# Side-chain changes in a minibinder against a PepSY domain-containing protein

The target is a PepSY domain-containing protein from *Paracoccus yeei*.

Target sequence: MKRILLASTLIAFGAPAFADTDPTADQVAKIDEALAAMTCEVDADNIDVENDGSFDLDDVICADGQYDIKLNADFTEKERRKE

Starting binder: PSEEEIENVIRIAEKLTERFFGGKDEEKYRLALEEFAEILERGIRNGESPIDIAEEFLRTLEEIANQ

Folding the sequences together gives this model.
Amino acid sequence: MKRILLASTLIAFGAPAFADTDPTADQVAKIDEALAAMTCEVDADNIDVENDGSFDLDDVICADGQYDIKLNADFTEKERRKE
Amino acid sequence: PSEEEIENVIRIAEKLTERFFGGKDEEKYRLALEEFAEILERGIRNGESPIDIAEEFLRTLEEIANQ
């Protein structure tokens, strides 16, 4: 019984970490809305959700250049870095 | 605006138009593209910033969406 539980625990440790990094469709829609207001766009594949609920946006195309942008969990801009 | 900035504005405008009207309203989609061509040509002629050009187009999309 203890040996079966350890094997199940190892499987569980391997699976959940990857499921938490992709945005939901609702999060993508809200990120797209926030970026539209900034005259920017991002590919949904370039959005990562952090453990604190914030978002990392890679290769964001804005009217004046390309940026990496971090959004707070409430979809406000935390920082941007021009590439 | 520079050539790179013009390319970025065009890419943003295409993405925004698709988001607003893609697969929903072909008439508004065509109107949005026609308005973008005019906004971009005028913005380039008048030396407007790429941000100002993109913001004018975003306002135009919102107006079309409310028609």

All structures and binding effects here are predictions that only experiments could confirm.

## Glu5 to Lys and Arg11 to Asn

What happens when the binder's first helix has one charge reversed and another removed?

Predicted binding is greatly reduced, and the variant cannot be placed reliably on the target. In the parent sequence, Arg11 forms a salt bridge with target Glu41, while Glu5 only grazes target Ala63 and Asp64. Short, neutral asparagine cannot replace that charge pair, a plausible cause, although Lys5 may contribute.

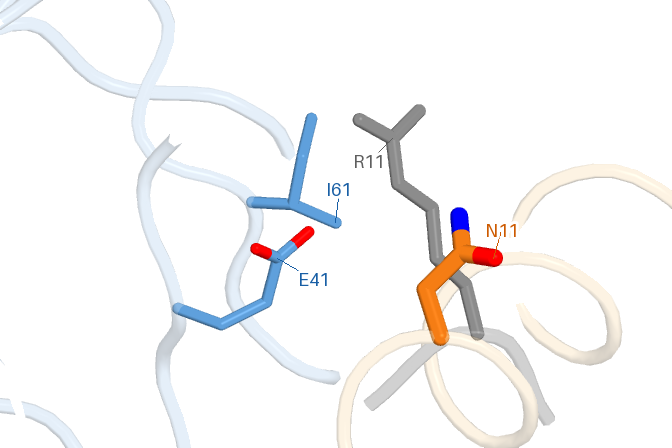
Arg11 to Asn beside target Glu41 and Ile61, with the old side chain gray, the new one orange and target residues blue. Each close-up shows one of several predicted models, with close polar atoms joined by dashes; the text follows the consensus of the predictions, so the two can differ.

## Glu5 to Asn, Arg19 to Lys and Pro50 to Leu

How do two polar swaps in helix 1 combine with a leucine in helix 3?

The result is a far poorer predicted binder, with no dependable bound structure. Binder Arg19 originally lies against target Asp32 and Glu33, and Pro50 against target Ala63 and Asp64. Lysine keeps the charge with less reach, and leucine may crowd the target loop.

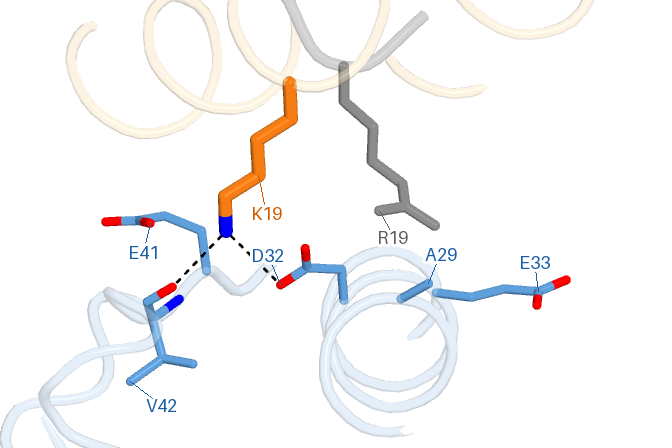
Arg19 to Lys near target Ala29, Asp32 and Glu33.

## Glu5 to Ser, Ile51 to Leu and Leu58 to Met

Do conservative swaps in helix 3, with a serine in helix 1, make a difference?

This step is strongly disfavored by the calculation, and the new contacts are uncertain. Of the original residues, only Ile51 makes firm contact, with target Asp64; Leu58 just brushes target Ala36 and Ala37. Leucine branches differently from isoleucine, so shape at position 51 may matter.

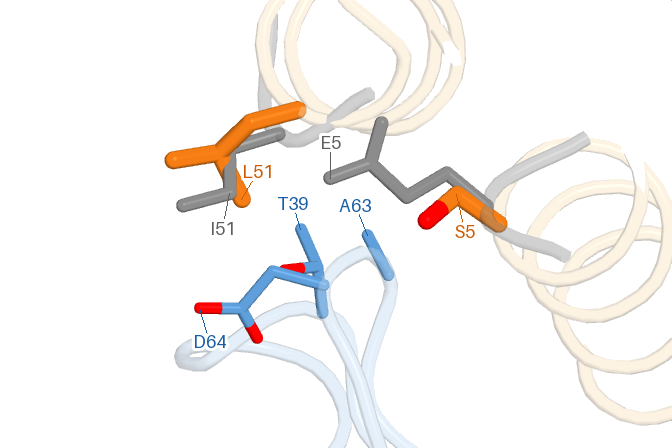
Ile51 to Leu and Glu5 to Ser with target Thr39, Ala63 and Asp64.

## Pro50 to Trp and Glu55 to Thr

What do a large aromatic ring and one less acid do for helix 3?

Predicted binding is much weaker, and no reliable complex emerges. Tryptophan probably needs more room than proline occupies against target Ala63 and Asp64. Binder Glu55 hardly reaches target Thr39, making its replacement the less obvious cause.

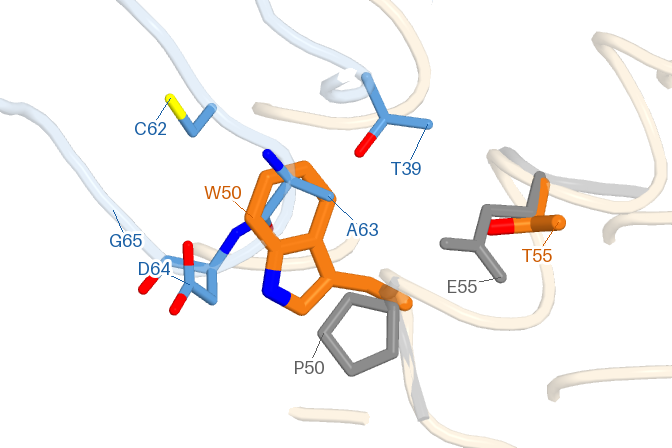
Pro50 to Trp and Glu55 to Thr, laid onto the parent's pose, near target Thr39, Ala63 and Asp64.

## Glu48 to Ala and Pro50 to Ala

How does the binder fare with alanines in helix 3 and the loop before it?

Predicted binding is improved, and this variant becomes the parent sequence. Ala50 keeps proline's contact with target Ala63 but gives up Asp64. Position 48 has no lasting target contact in either form. A small side chain may fit the target loop better, or removing a negative charge may ease repulsion from this acidic target; the step cannot separate the two.

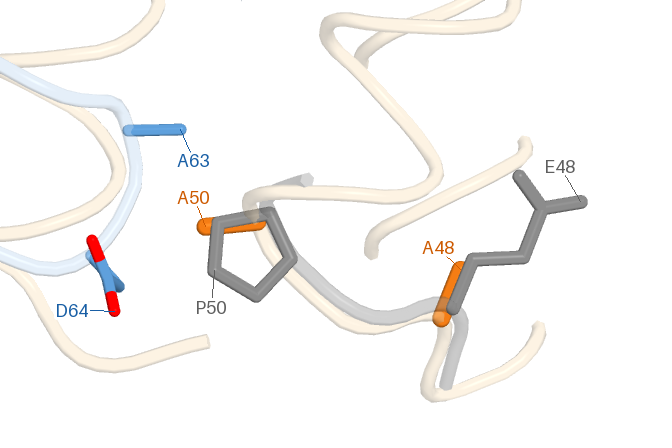
Pro50 to Ala and Glu48 to Ala with target Ala63 and Asp64.

## Lys15 to Arg and Arg19 to Tyr

What if helix 1 carries its arginine a turn earlier, with tyrosine in the vacated place?

The variant is expected to be a weaker binder. Arg15 keeps lysine's salt bridge to target Glu41, adds one to Asp32 and hydrogen bonds to the Val42 backbone. Tyr19 shifts from target Asp32 to Glu33, and binder Leu58 meets target Thr39. Losing a positive charge beside the target's acidic helix may outweigh these gains.

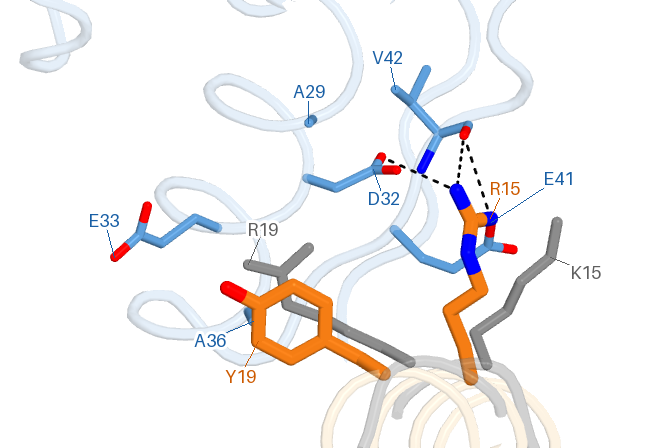
Lys15 to Arg and Arg19 to Tyr with target Asp32, Glu33, Glu41 and Val42.

## Arg19 to Lys and Glu55 to Arg

What follows from a lysine in helix 1 and a charge reversal in helix 3?

Predicted binding is sharply reduced, even though Lys19 turns the contact with target Asp32 into a salt bridge. Arg55, like the glutamate, only skims target Thr39, and binder Ile12 loses its contact with that threonine. The contacts do not clearly explain so large a drop.

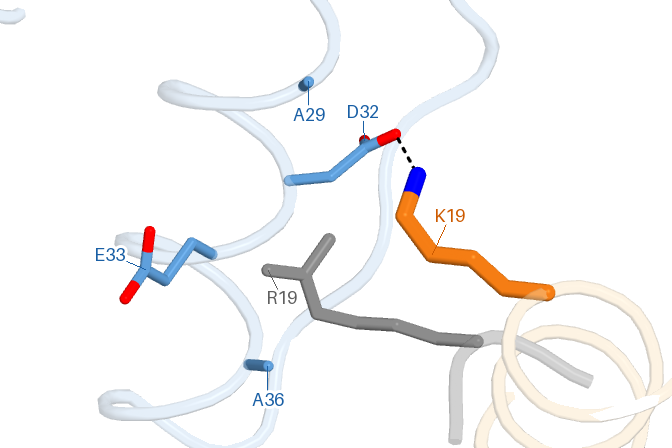
Arg19 to Lys beside target Asp32, Glu33 and Ala36.

## Ile12 to Met and Leu16 to Ile

Does it matter which hydrophobic side chains line helix 1?

These make a much poorer predicted binder, whose placement is uncertain. In the parent sequence, Ile12 nestles among target Thr39, Ile61, Cys62 and Ala63, while Leu16 covers target Ala36. Flexible methionine may fill the central site less snugly, and isoleucine's early branch may fit poorly at position 16.

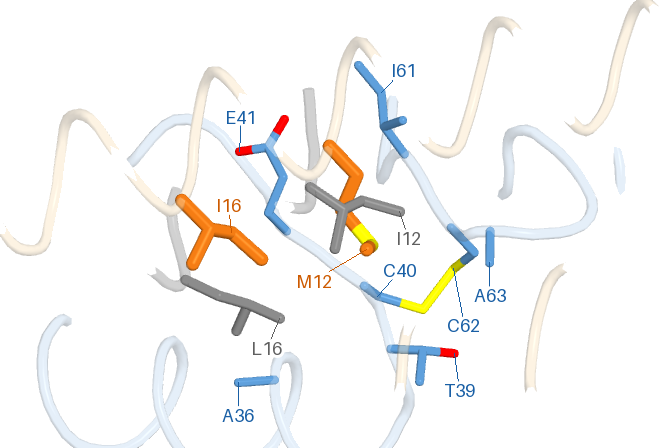
Ile12 to Met and Leu16 to Ile with target Ala36, Thr39, Ile61, Cys62 and Ala63.

## Ile12 to Gly, Arg19 to His and Glu55 to Arg

What comes of glycine and histidine in helix 1, plus arginine in helix 3?

The calculation strongly disfavors them and yields no trustworthy complex. Glycine removes the binder's central hydrophobic side chain and tends to destabilize helices. Histidine, shorter than arginine and mostly neutral, is probably a poorer partner for target Asp32.

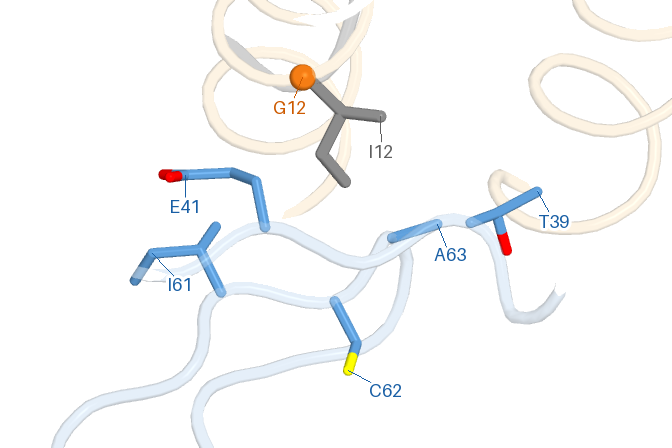
Ile12 to Gly, laid onto the parent's pose, among target Thr39, Ile61, Cys62 and Ala63.

## Leu16 to Glu and Arg30 to Glu

How does the binder respond to new glutamates in helices 1 and 2?

It is expected to be a stronger binder, and both changes enter the parent sequence. Glu16 rests on target Ala36 as leucine does, presumably through its methylene groups. Position 30 stays off the interface, and binder Ile12 loses contact with target Thr39. These contacts leave the gain unexplained, and net charge would suggest the opposite against an acidic target.

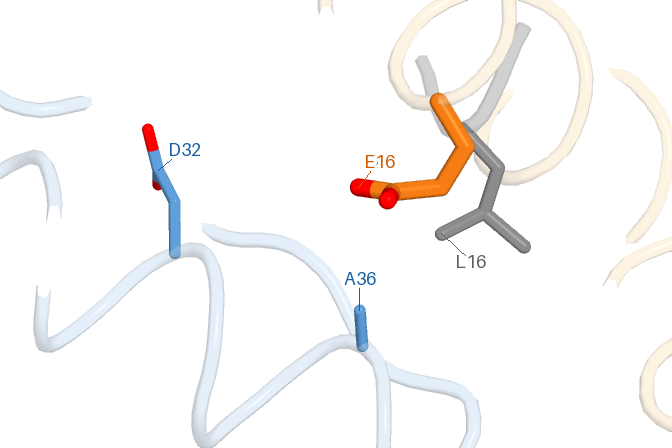
Leu16 to Glu beside target Asp32 and Ala36.

## Asn8 to Leu and Glu16 to Val

What does a more hydrophobic helix 1 bring?

Predicted binding is far weaker. Leu8 still touches target Ile61 and Ala63, but cannot make asparagine's hydrogen bond to the Cys62 backbone. Val16 scarcely reaches target Ala36. Binder Ile12 trades target Cys62 and Ala63 for Ala36 and Thr39, and binder Val9 also leaves Ala63. The hydrogen bond may therefore help hold the helix in register.

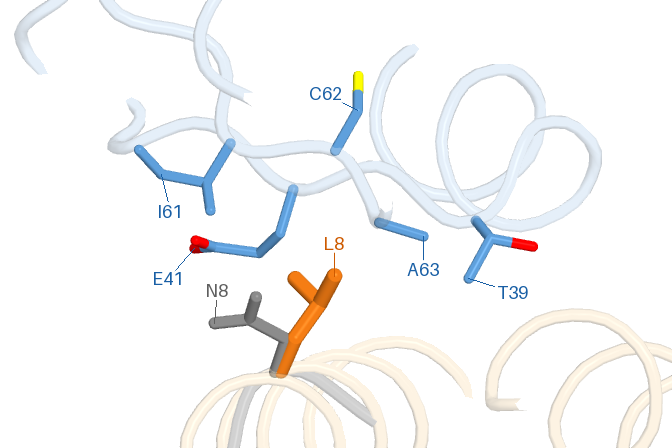
Asn8 to Leu, with the old binder laid onto the new pose, near target Ile61, Cys62 and Ala63.

## Thr17 to Ala, Arg19 to Lys and Leu31 to Arg

How does lysine at position 19 do alongside other changes in helices 1 and 2?

The combination is a far poorer predicted binder. Lys19 only grazes target Asp32, where arginine sits firmly, and binder Glu16 comes away from target Ala36. Positions 17 and 31 make no steady target contact, so any effect of theirs may act through the binder's fold.

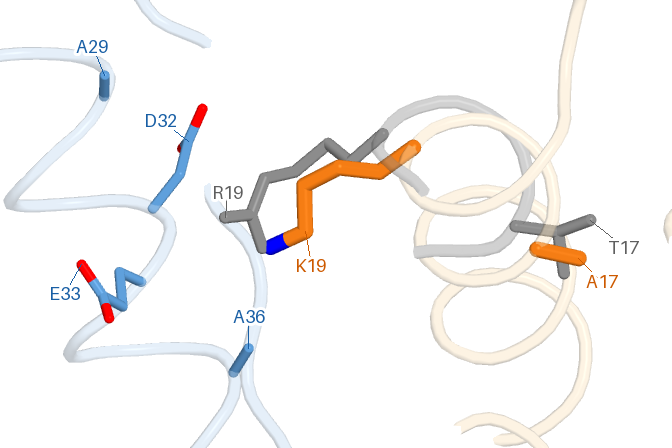
Arg19 to Lys and Thr17 to Ala with target Asp32, Glu33 and Ala36.

## Glu5 to Asp and Glu16 to Arg

What if one acid in helix 1 is shortened and another becomes basic?

Predicted binding is greatly reduced, with no settled arrangement on the target. Arginine might seem a natural partner for nearby target Asp32, but it may be too bulky over Ala36, or repel the binder's own Lys15 and Arg19. A contribution from Asp5, at the interface's edge, cannot be excluded.

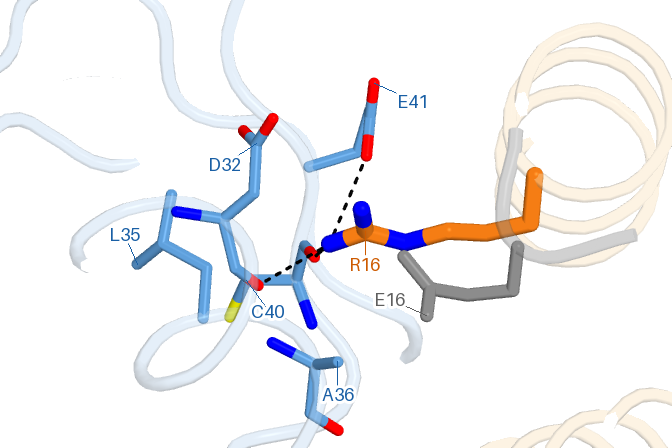
Glu16 to Arg near target Asp32, Ala36 and Glu41.

## Arg19 to Tyr and Ile51 to Tyr

How do tyrosines in helices 1 and 3 compare with the residues they replace?

They are heavily disfavored by the calculation, which finds no convincing way to seat the binder. The parent sequence has Arg19 against target Asp32 and Ile51 against target Asp64. Lost charge at the first site and added bulk at the second are both plausible causes.

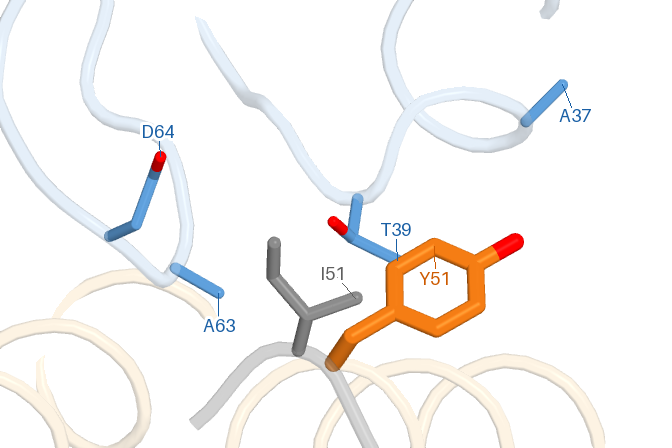
Ile51 to Tyr near target Thr39, Ala63 and Asp64.

## Glu16 to Met, Ile51 to Val and Ala54 to Asn

What results from methionine in helix 1 and a reshaped, more polar helix 3?

The variant is expected to be a much weaker binder. Met16 keeps target Ala36, and Asn54 adds hydrogen bonds to target Thr39 and the Ala36 backbone. However, Val51 leaves target Asp64, binder Asn8 and Val9 leave target Ala63, and binder Ile12 leaves target Cys62. The binder appears to slide toward the target's helix at the expense of its grip around Ala63.

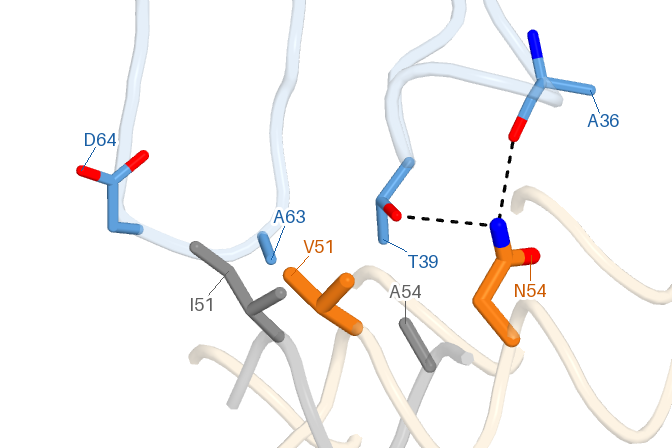
Ala54 to Asn and Ile51 to Val with target Ala36, Thr39, Ala63 and Asp64.

## Arg19 to Tyr and Ala50 to Pro

What happens when proline returns to helix 3, with tyrosine in helix 1?

Predicted binding is weaker. Pro50 regains target Asp64 while keeping Ala63, but Tyr19 finds no lasting partner and binder Glu16 loses target Ala36. The cost plausibly lies in this looser hold on the target's helix.

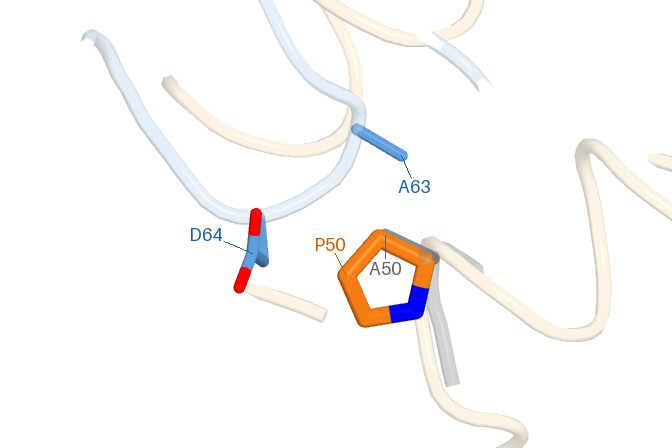
Ala50 to Pro beside target Ala63 and Asp64.

## Glu16 to Leu and Ile51 to Thr

How does restoring leucine in helix 1 combine with threonine in helix 3?

This step gives a poorer predicted binder. Leu16 still covers target Ala36, but the smaller, polar Thr51 only brushes target Ala63 and Asp64. Binder Ile12 moves from target Glu41 to Thr39. New contacts from binder Arg19 to target Glu33 and binder Leu58 to target Thr39 apparently fail to compensate.

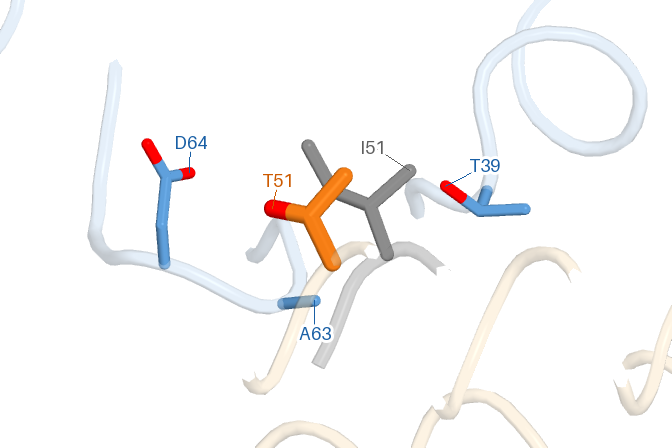
Ile51 to Thr near target Thr39, Ala63 and Asp64.

## Arg19 to Tyr and Ile51 to Thr

And if the same threonine is paired with tyrosine in helix 1?

Predicted binding is much reduced. Thr51 again makes only glancing contact, Tyr19 leaves target Asp32, and binder Glu16 loses target Ala36. Loosening two separate parts of the interface at once may explain the size of the drop.

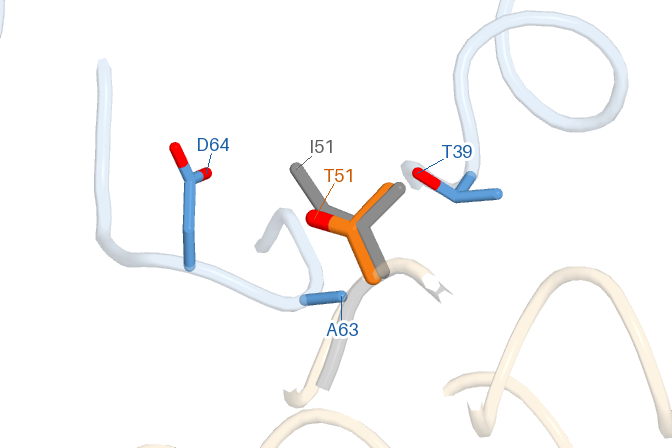
Ile51 to Thr with target Thr39, Ala63 and Asp64.

## Ile10 to Thr, Phe20 to Ala and Glu35 to Leu

What is the effect of trimming hydrophobic side chains in helix 1 and adding one in helix 2?

Predicted binding is stronger, and all three changes are kept. None of these positions steadily touches the target before or after, so contacts do not explain the gain. The changes may adjust how the binder's helices sit together.

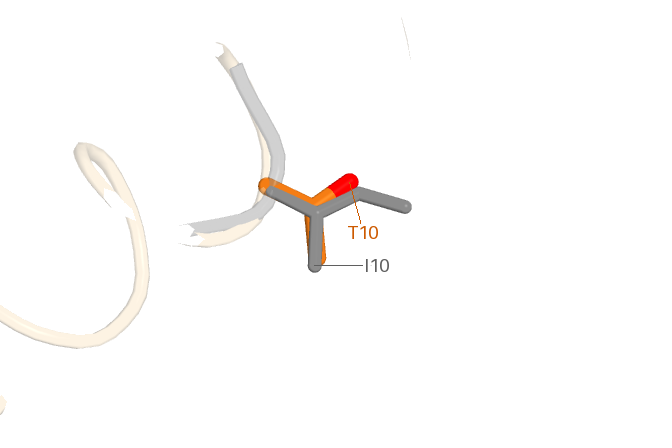
Ile10 to Thr, with no target residue close enough to be drawn.

## The resulting design and what this target wants

The best design combines Ile10 to Thr, Leu16 to Glu, Phe20 to Ala, Arg30 to Glu, Glu35 to Leu, Glu48 to Ala and Pro50 to Ala. It is a far better predicted binder than the start, with a confidently modelled interface.

Final binder: PSEEEIENVTRIAEKETERAFGGKDEEKYELALELFAEILERGIRNGASAIDIAEEFLRTLEEIANQ

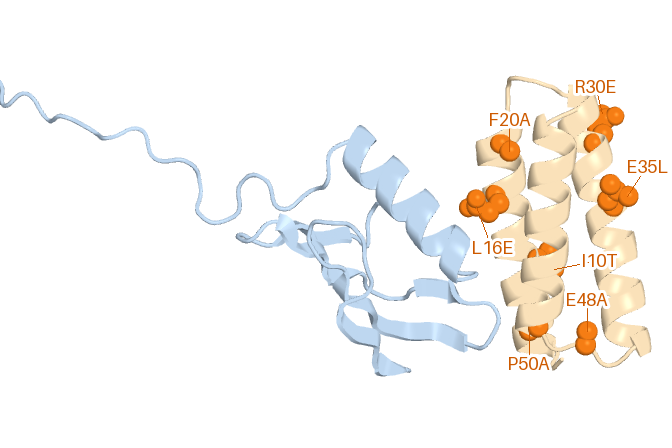
The final complex, with the target pale blue, the binder pale orange and side chains that differ from the start as orange spheres.

The predictions favor keeping the main contacts of binder helix 1. Hydrophobic Ile12 sits centrally against target Cys40, Glu41, Cys62 and Ala63. Beside it, Val9 covers target Ala63, and the Asn8 amide hydrogen bonds to the target's Cys62 backbone. Basic Arg11, Lys15 and Arg19 meet the target's acidic Glu41 and Asp32, while Glu16 lies over target Ala36. In helix 3, the favored pattern is small Ala50 at target Ala63, branched Ile51 at target Asp64 and small Ala54 at target Thr39.

Every variant that replaces binder Asn8, Arg11, Ile12, Arg19 or Ile51, or puts a bulky residue at position 50, is disfavored, although no change is tested alone. Extra positive charge or new hydrogen bonds do not reliably help. The predictions instead favor preserving the central contacts while adjusting the rim and residues away from the interface.